Changing a nanobody against an FmdB zinc ribbon protein

The target is the regulatory protein FmdB zinc ribbon domain-containing protein of a Pseudobdellovibrionaceae bacterium.

Target sequence: MPVVGKSFYAFCKKCDTDRYHTVLALPTDTSAKLQCEVCKAKSTWKKAAPKKATASGPRGAAAKAKANAAAARSAAHTAEFENLAKSLESTPEKAYSMKVAFEKDTKLKHPTFGLGYIRAVQPDKIEVVFQDEVRNLVHNRR

Starting nanobody, numbered sequentially along the chain: QVQLVESGGGLVQVGGSLRLSCVVSGSIDDIDSLGWYRQAPGKRREMVADIWVLDLIVYAGSVKGRFTISRDNAKKTSYLQMNNVKPEDTGVYYCRLWNGKSYWGQGTQVTVSS

Predicted complex (target, then binder):
């Protein structure tokens, strides 16, 4: 269960990716109020319940526009990753660990996600561009 | 020194279930993640499932929906529940601890038979 005042890793709908959230409240024993630490959007998280598989796709013109926007974001991500890989090719990589302090415009090797490039740094979080997506990771934790 | 002790391996029939455990003992400052890897004969060791502090969980595509990783922080233990096993799940399963370095267990054999 998430803990009020602590970070919680969950999907952020506004960012369209997984982000750390600050847990604002626990209104029930199966839900939490979250605030994305990147876009600051507030959301409600519910404890996982078994979900029936449903074939529910987007519909009509709105579905097509959504698919086109998703494809454009994927292409932009791929271009950004390739540009960072080229520009930081000779930069030494560091092994990722939550306790290490990382710097902007360096690269890390994540044991799960592979090679990543640090695009932004906050005191306790880093924004890392991986081949598949951008992730916010904990760093500099004591 | 840190030690990882796997248990729960053995023979299991296709479609069956098996639960693996990995207990961490010894002195270690931080655990970023506990994970399970496997190696089939003639293949490279591959990630099966990984569970990070703050409950980020990652699965290999080939096991998603069939295997479940969990942890008990008080016991420093990771569990891998293997359901609906297939012949391709046969291999040596290794526990891995990550804290900036990898620490590995000795491995436990899982053999899936018809």

All structures here are computed, and every effect on binding is judged from those models rather than measured.

Step 1. Is the nanobody with p.Asp50Tyr, p.Val53Trp and p.Arg96Leu an improvement over the starting design?

Prediction: No, it is a large setback. Originally, Asp50 and Val53 in the binder's CDR2 loop respectively hydrogen-bond to target Thr112 and rest against target Met98, while Arg96 in CDR3 grazes target Pro111. The variant cannot be placed reliably on the target. Two bulky rings may crowd the interface, but no change is isolated.

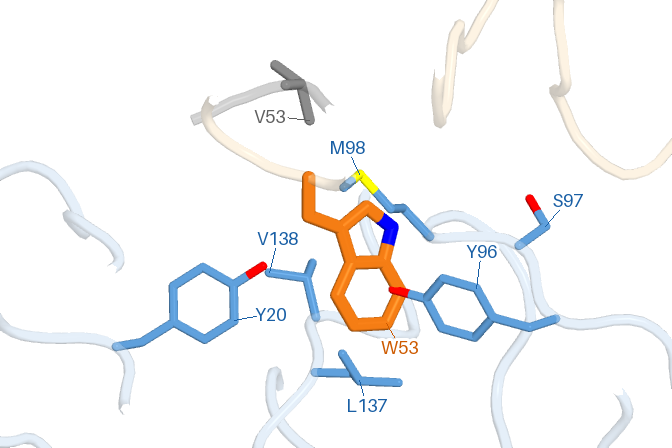
Binder p.Val53Trp is overlaid on the earlier pose near target Met98 and Val138, with the old side chain gray, the new one orange and target residues blue. Each close-up shows one of several predicted models, with close polar atoms joined by dashes; a bond that most other predictions lack is treated as absent in the text.

Step 2. What do p.Asp30Asn, p.Val58Leu and p.Gly100Asn do to binding?

Prediction: They severely impair it. Binder Val58 in CDR2 lies against target Thr112 and Phe113, whereas Asp30 in CDR1 and Gly100 in CDR3 only brush the target. The variant has no dependable binding geometry, so its contacts cannot explain the loss.

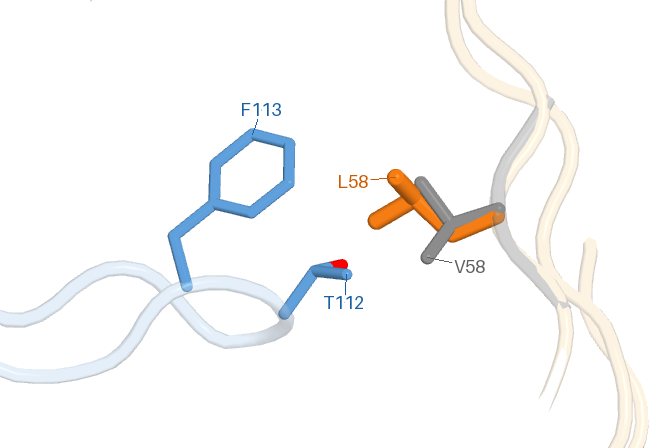
Binder p.Val58Leu is overlaid on the earlier pose beside target Thr112 and Phe113.

Step 3. How do p.Trp52Phe and p.Gly100Val change binding?

Prediction: They erode it, leaving the nanobody's placement uncertain. Binder Trp52 in CDR2 spans target Tyr96, Met98, His110 and Pro111. A smaller ring may cover that patch less well, though adding a side chain at binder Gly100 could also contribute.

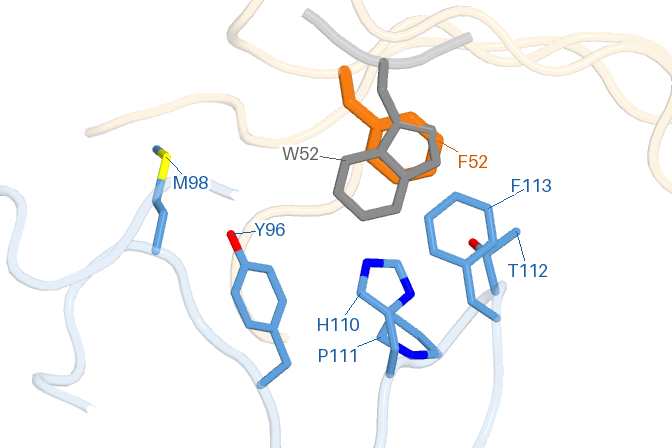
Binder p.Trp52Phe is shown with target Tyr96, Met98, His110 and Pro111.

Step 4. Is the pair p.Trp98Met and p.Gly100Asn affinity-enhancing, affinity-reducing or neutral?

Prediction: Strongly affinity-reducing. Binder Trp98 in CDR3 contacts target Ala95, Tyr96 and Pro111 and hydrogen-bonds to the Tyr96 backbone. Methionine's side chain cannot donate that bond, which may be part of why no convincing complex emerges.

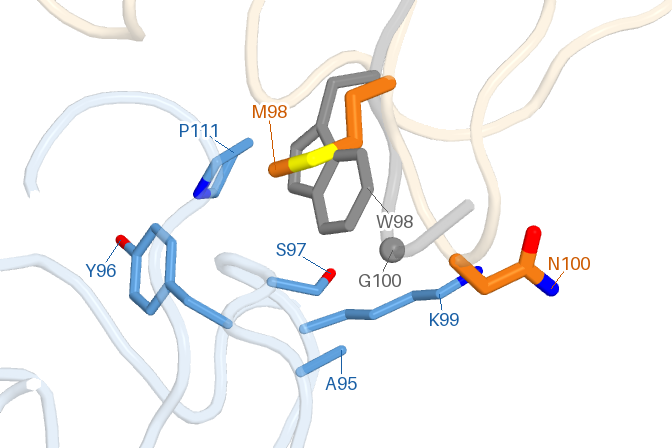
Binder p.Trp98Met and p.Gly100Asn are overlaid on the earlier pose near target Ala95, Tyr96 and Pro111.

Step 5. Would the p.Val53Tyr variant bind less well than the starting design?

Prediction: No, it would bind better. Valine reaches only target Met98. Tyrosine keeps that contact, extends to target Val138 and Arg141, and hydrogen-bonds to the arginine, so a ring with a polar tip seems to suit this partly greasy, partly charged patch. Binder Asp30 and Asp32 also settle against target Lys99 and Ser97, respectively. The change is carried forward.

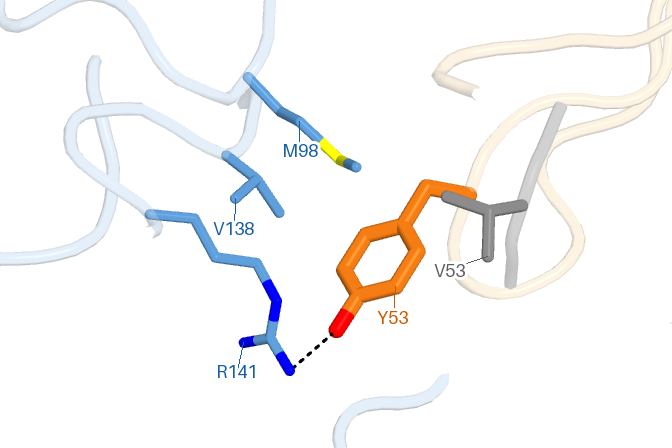
Binder p.Val53Tyr is shown with target Met98, Val138 and Arg141.

Step 6. Do p.Trp52His and p.Tyr53Ala improve on the best design so far?

Prediction: No, they are far worse, and no reliable pose is found. Shrinking both residues probably strips away the tyrosine's new contacts and much of the tryptophan's coverage of target Tyr96, His110 and Pro111.

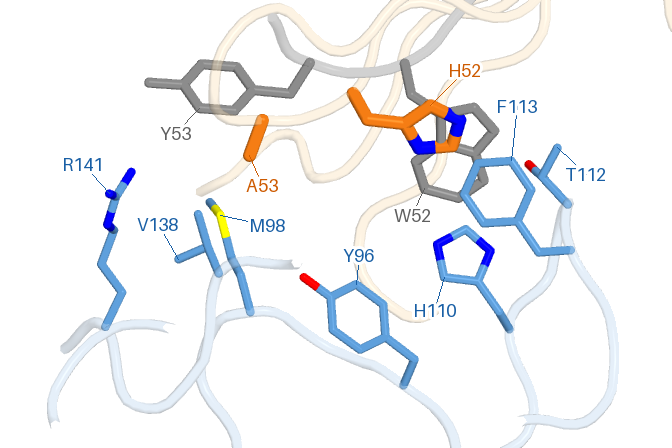
Binder p.Trp52His and p.Tyr53Ala are shown with target Tyr96, Met98, His110 and Arg141.

Step 7. What does p.Gly100Val alone do to binding?

Prediction: It impairs binding. Glycine and valine both merely skim target Ala95, Tyr96 and Ser97, so the contacts offer no explanation. The loop may need glycine's backbone freedom.

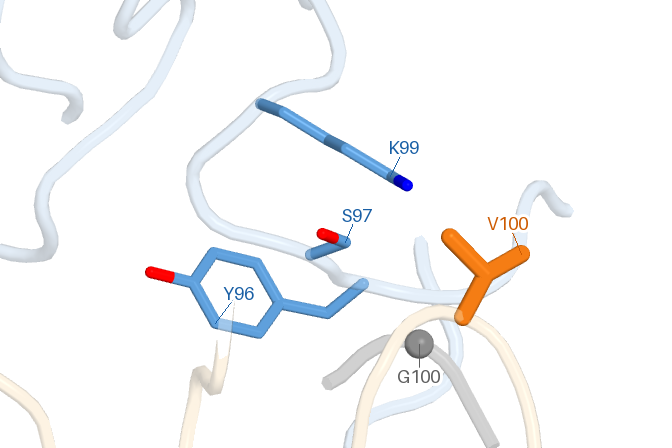
Binder p.Gly100Val is shown with target Tyr96, Ser97 and Lys99.

Step 8. How do p.Asp32Glu, p.Trp98Tyr and p.Ser102Met change binding?

Prediction: They boost it. Binder Glu32 in CDR1 preserves the hydrogen bonds to target Ser97 and the Met98 backbone. Binder Tyr98 still bonds to the target's Tyr96 backbone and leans on its Pro111. Binder Met102 now meets that proline too, where serine has no lasting contact. Elsewhere, binder Asp50 gains packing against target Thr112, and binder Asn99 a backbone hydrogen bond to target Lys99. Extra nonpolar contact plausibly helps, but the gain belongs to the set, and all three changes are kept.

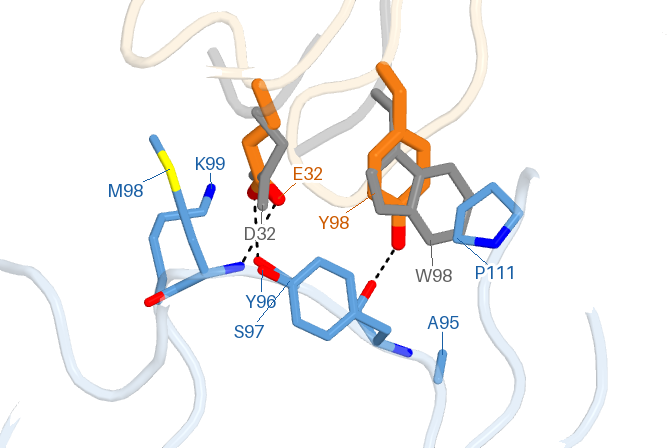
Binder p.Asp32Glu and p.Trp98Tyr are shown with target Tyr96, Ser97, Met98 and Pro111.

Step 9. Do p.Leu56Arg and p.Asn99Tyr enhance affinity, reduce it or leave it alone?

Prediction: They reduce it greatly, and the modelled complex becomes unreliable. Binder Leu56 in CDR2 sits against target Tyr9 and Phe113, an aromatic surface that may take poorly to a long, charged replacement. Changing binder Asn99 could also disturb CDR3 beside target Lys99.

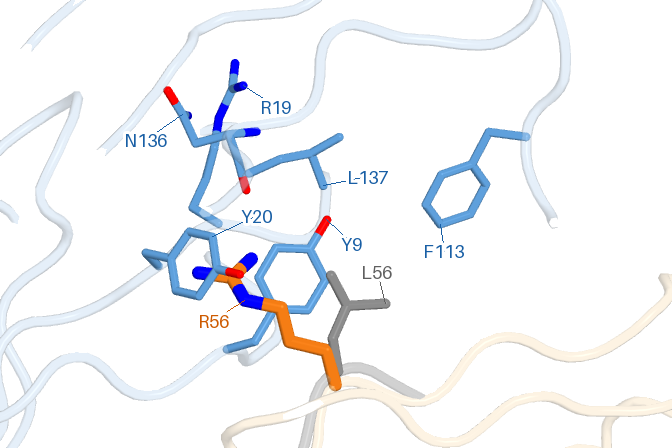
Binder p.Leu56Arg is overlaid on the earlier pose near target Tyr9 and Phe113.

Step 10. Would a variant with p.Asp30Glu and p.Leu54Ala bind less well than the best design so far?

Prediction: No, it would bind better. Binder Asp30 touches target Lys99, whereas the longer Glu30 forms a salt bridge with target Arg141. In CDR2, Ala54 keeps leucine's contacts with target Ser7 and Tyr20, adds Phe8, and hydrogen-bonds to Tyr9, backbone to backbone. Binder Tyr53 also gains target Ser7 and Tyr20, hydrogen-bonding to the serine. The small alanine may let the loop approach the target's strand, although neither change is tested alone. Both are kept.

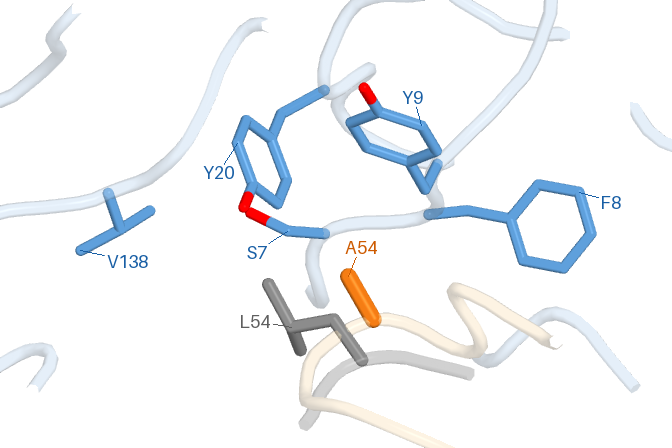
Binder p.Leu54Ala is shown with target Ser7, Phe8, Tyr9 and Tyr20.

Step 11. Is p.Tyr53Gln an improvement over the best design so far?

Prediction: No, it is much worse. Glutamine still contacts target Met98 and bonds to Arg141, but loses target Ser7, Tyr20 and Val138. The nanobody shifts, and its Ala54 parts from target Ser7 and Phe8. A polar tip without the ring appears insufficient.

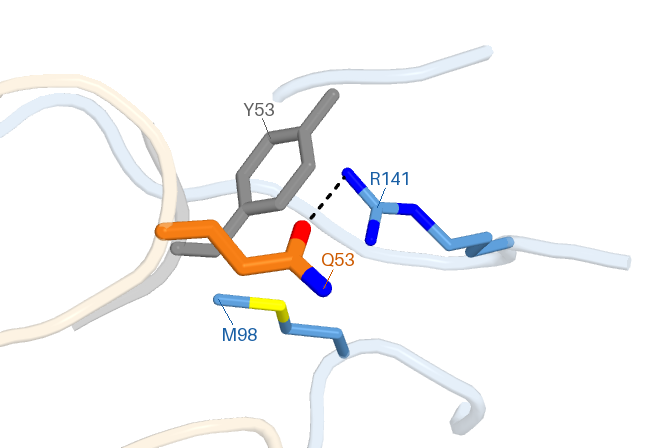
Binder p.Tyr53Gln is shown near target Met98 and Arg141, with the old binder overlaid on the new pose.

Step 12. What do p.Tyr53His, p.Asp55Gln and p.Tyr98Phe do to binding?

Prediction: They impair it sharply. Binder His53 only grazes target Met98 and Arg141. Gln55 in CDR2 loses aspartate's contact with target Phe8 and its hydrogen bond to the target's Met1 backbone. Binder Phe98, lacking a hydroxyl, keeps target Pro111 but loses the bond to Tyr96. New hydrogen bonds from binder Arg96 to target Pro111 and Thr112 evidently do not compensate.

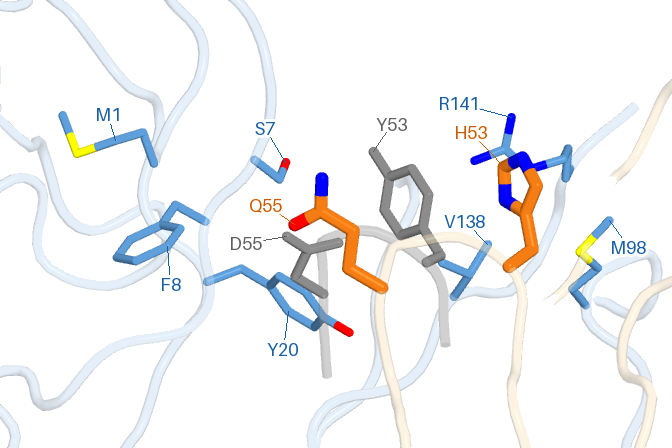
Binder p.Tyr53His and p.Asp55Gln are shown with target Met1, Phe8, Met98 and Arg141.

Step 13. How does p.Tyr53His by itself change binding?

Prediction: It erodes binding heavily. Histidine holds no stable contact, binder Trp52 loses its packing against target Thr112, and binder Ala54 loses target Ser7 and Phe8. This change alone suffices for a large loss, probably because the smaller ring cannot span tyrosine's site.

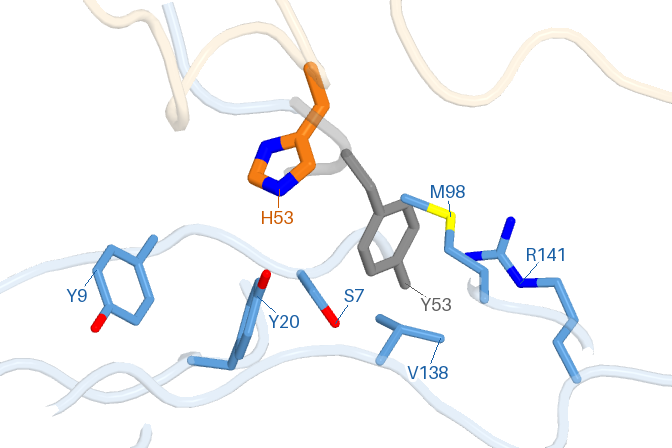
Binder p.Tyr53His is shown with target Ser7, Tyr20, Met98, Val138 and Arg141.

Step 14. Is p.Arg96Leu affinity-enhancing, affinity-reducing or neutral?

Prediction: Affinity-reducing. Binder Arg96 only brushes target Pro111 and Thr112, and leucine makes no lasting contact. Packing of binder Trp52 against Thr112 and of binder Met102 against Pro111 disappears as well, suggesting that the arginine helps position its neighbors.

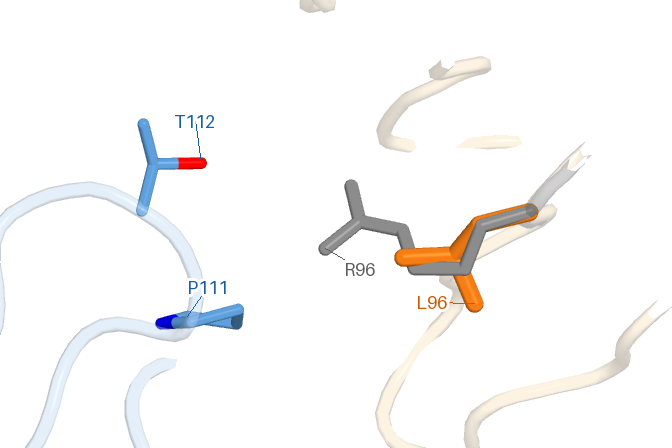
Binder p.Arg96Leu is shown with target Pro111 and Thr112.

Step 15. Would a variant with p.Glu32Leu, p.Tyr53Phe and p.Val58Thr bind less well than the best design so far?

Prediction: Yes, far less well, with no trustworthy pose. The changes remove the carboxylate beside target Ser97 and Met98, delete the hydroxyl from the residue bonding to target Ser7 and Arg141, and put a polar group by target Phe113. Any of these could contribute.

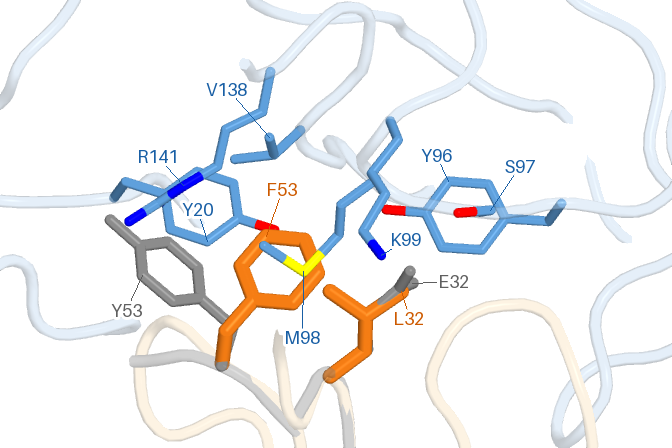
Binder p.Tyr53Phe and p.Glu32Leu are overlaid on the earlier pose near target Ser97, Met98 and Arg141.

Step 16. Do p.Glu32Thr and p.Tyr53Phe improve on the best design so far?

Prediction: No, they are a major setback. Placement is uncertain even with binder Val58 intact. Threonine may be too short to reproduce glutamate's hydrogen bonds, and phenylalanine lacks tyrosine's hydroxyl, but the two effects cannot be separated.

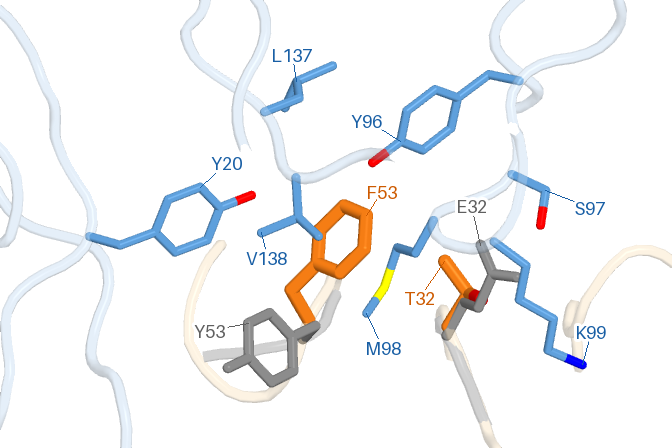
Binder p.Tyr53Phe and p.Glu32Thr are overlaid on the earlier pose near target Tyr20, Ser97 and Met98.

The best design overall comes from step 10 and carries p.Asp30Glu, p.Asp32Glu, p.Val53Tyr, p.Leu54Ala, p.Trp98Tyr and p.Ser102Met. Its interface is modelled with confidence, and it is predicted to bind far better than the start.

Final sequence: QVQLVESGGGLVQVGGSLRLSCVVSGSIDEIESLGWYRQAPGKRREMVADIWYADLIVYAGSVKGRFTISRDNAKKTSYLQMNNVKPEDTGVYYCRLYNGKMYWGQGTQVTVSS

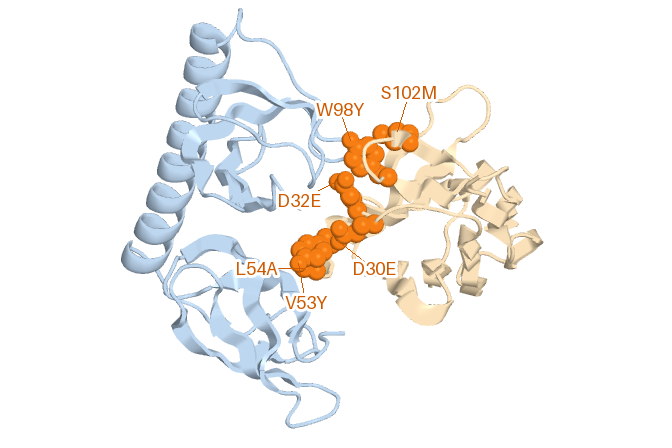
The whole final complex is shown with the target pale blue, the binder pale orange and side chains that differ from the start as orange spheres.

The predictions favor a binder centered on CDR2. Tyrosine at 53 is the best-supported choice, bridging target Ser7, Tyr20, Met98, Val138 and Arg141. Beside it, they favor a broad Trp52 over target Tyr96 and His110 to Thr112, a small Ala54 against the target's Ser7 to Tyr9 strand, and nonpolar Leu56 and Val58 on target Tyr9 and Phe113.

Around that core, the favored binder has acidic residues at 30, 32 and 50 for target Arg141, Ser97 and Thr112, an aromatic hydrogen-bond donor at 98 for the target's Tyr96 backbone, and methionine at 102 on target Pro111. Apart from Tyr53, these preferences rest on grouped changes and are less certain. The predictions argue against shrinking the central aromatics, removing hydrogen-bonding groups, or putting leucine at binder Arg96 or valine at Gly100, however little those two positions touch the target.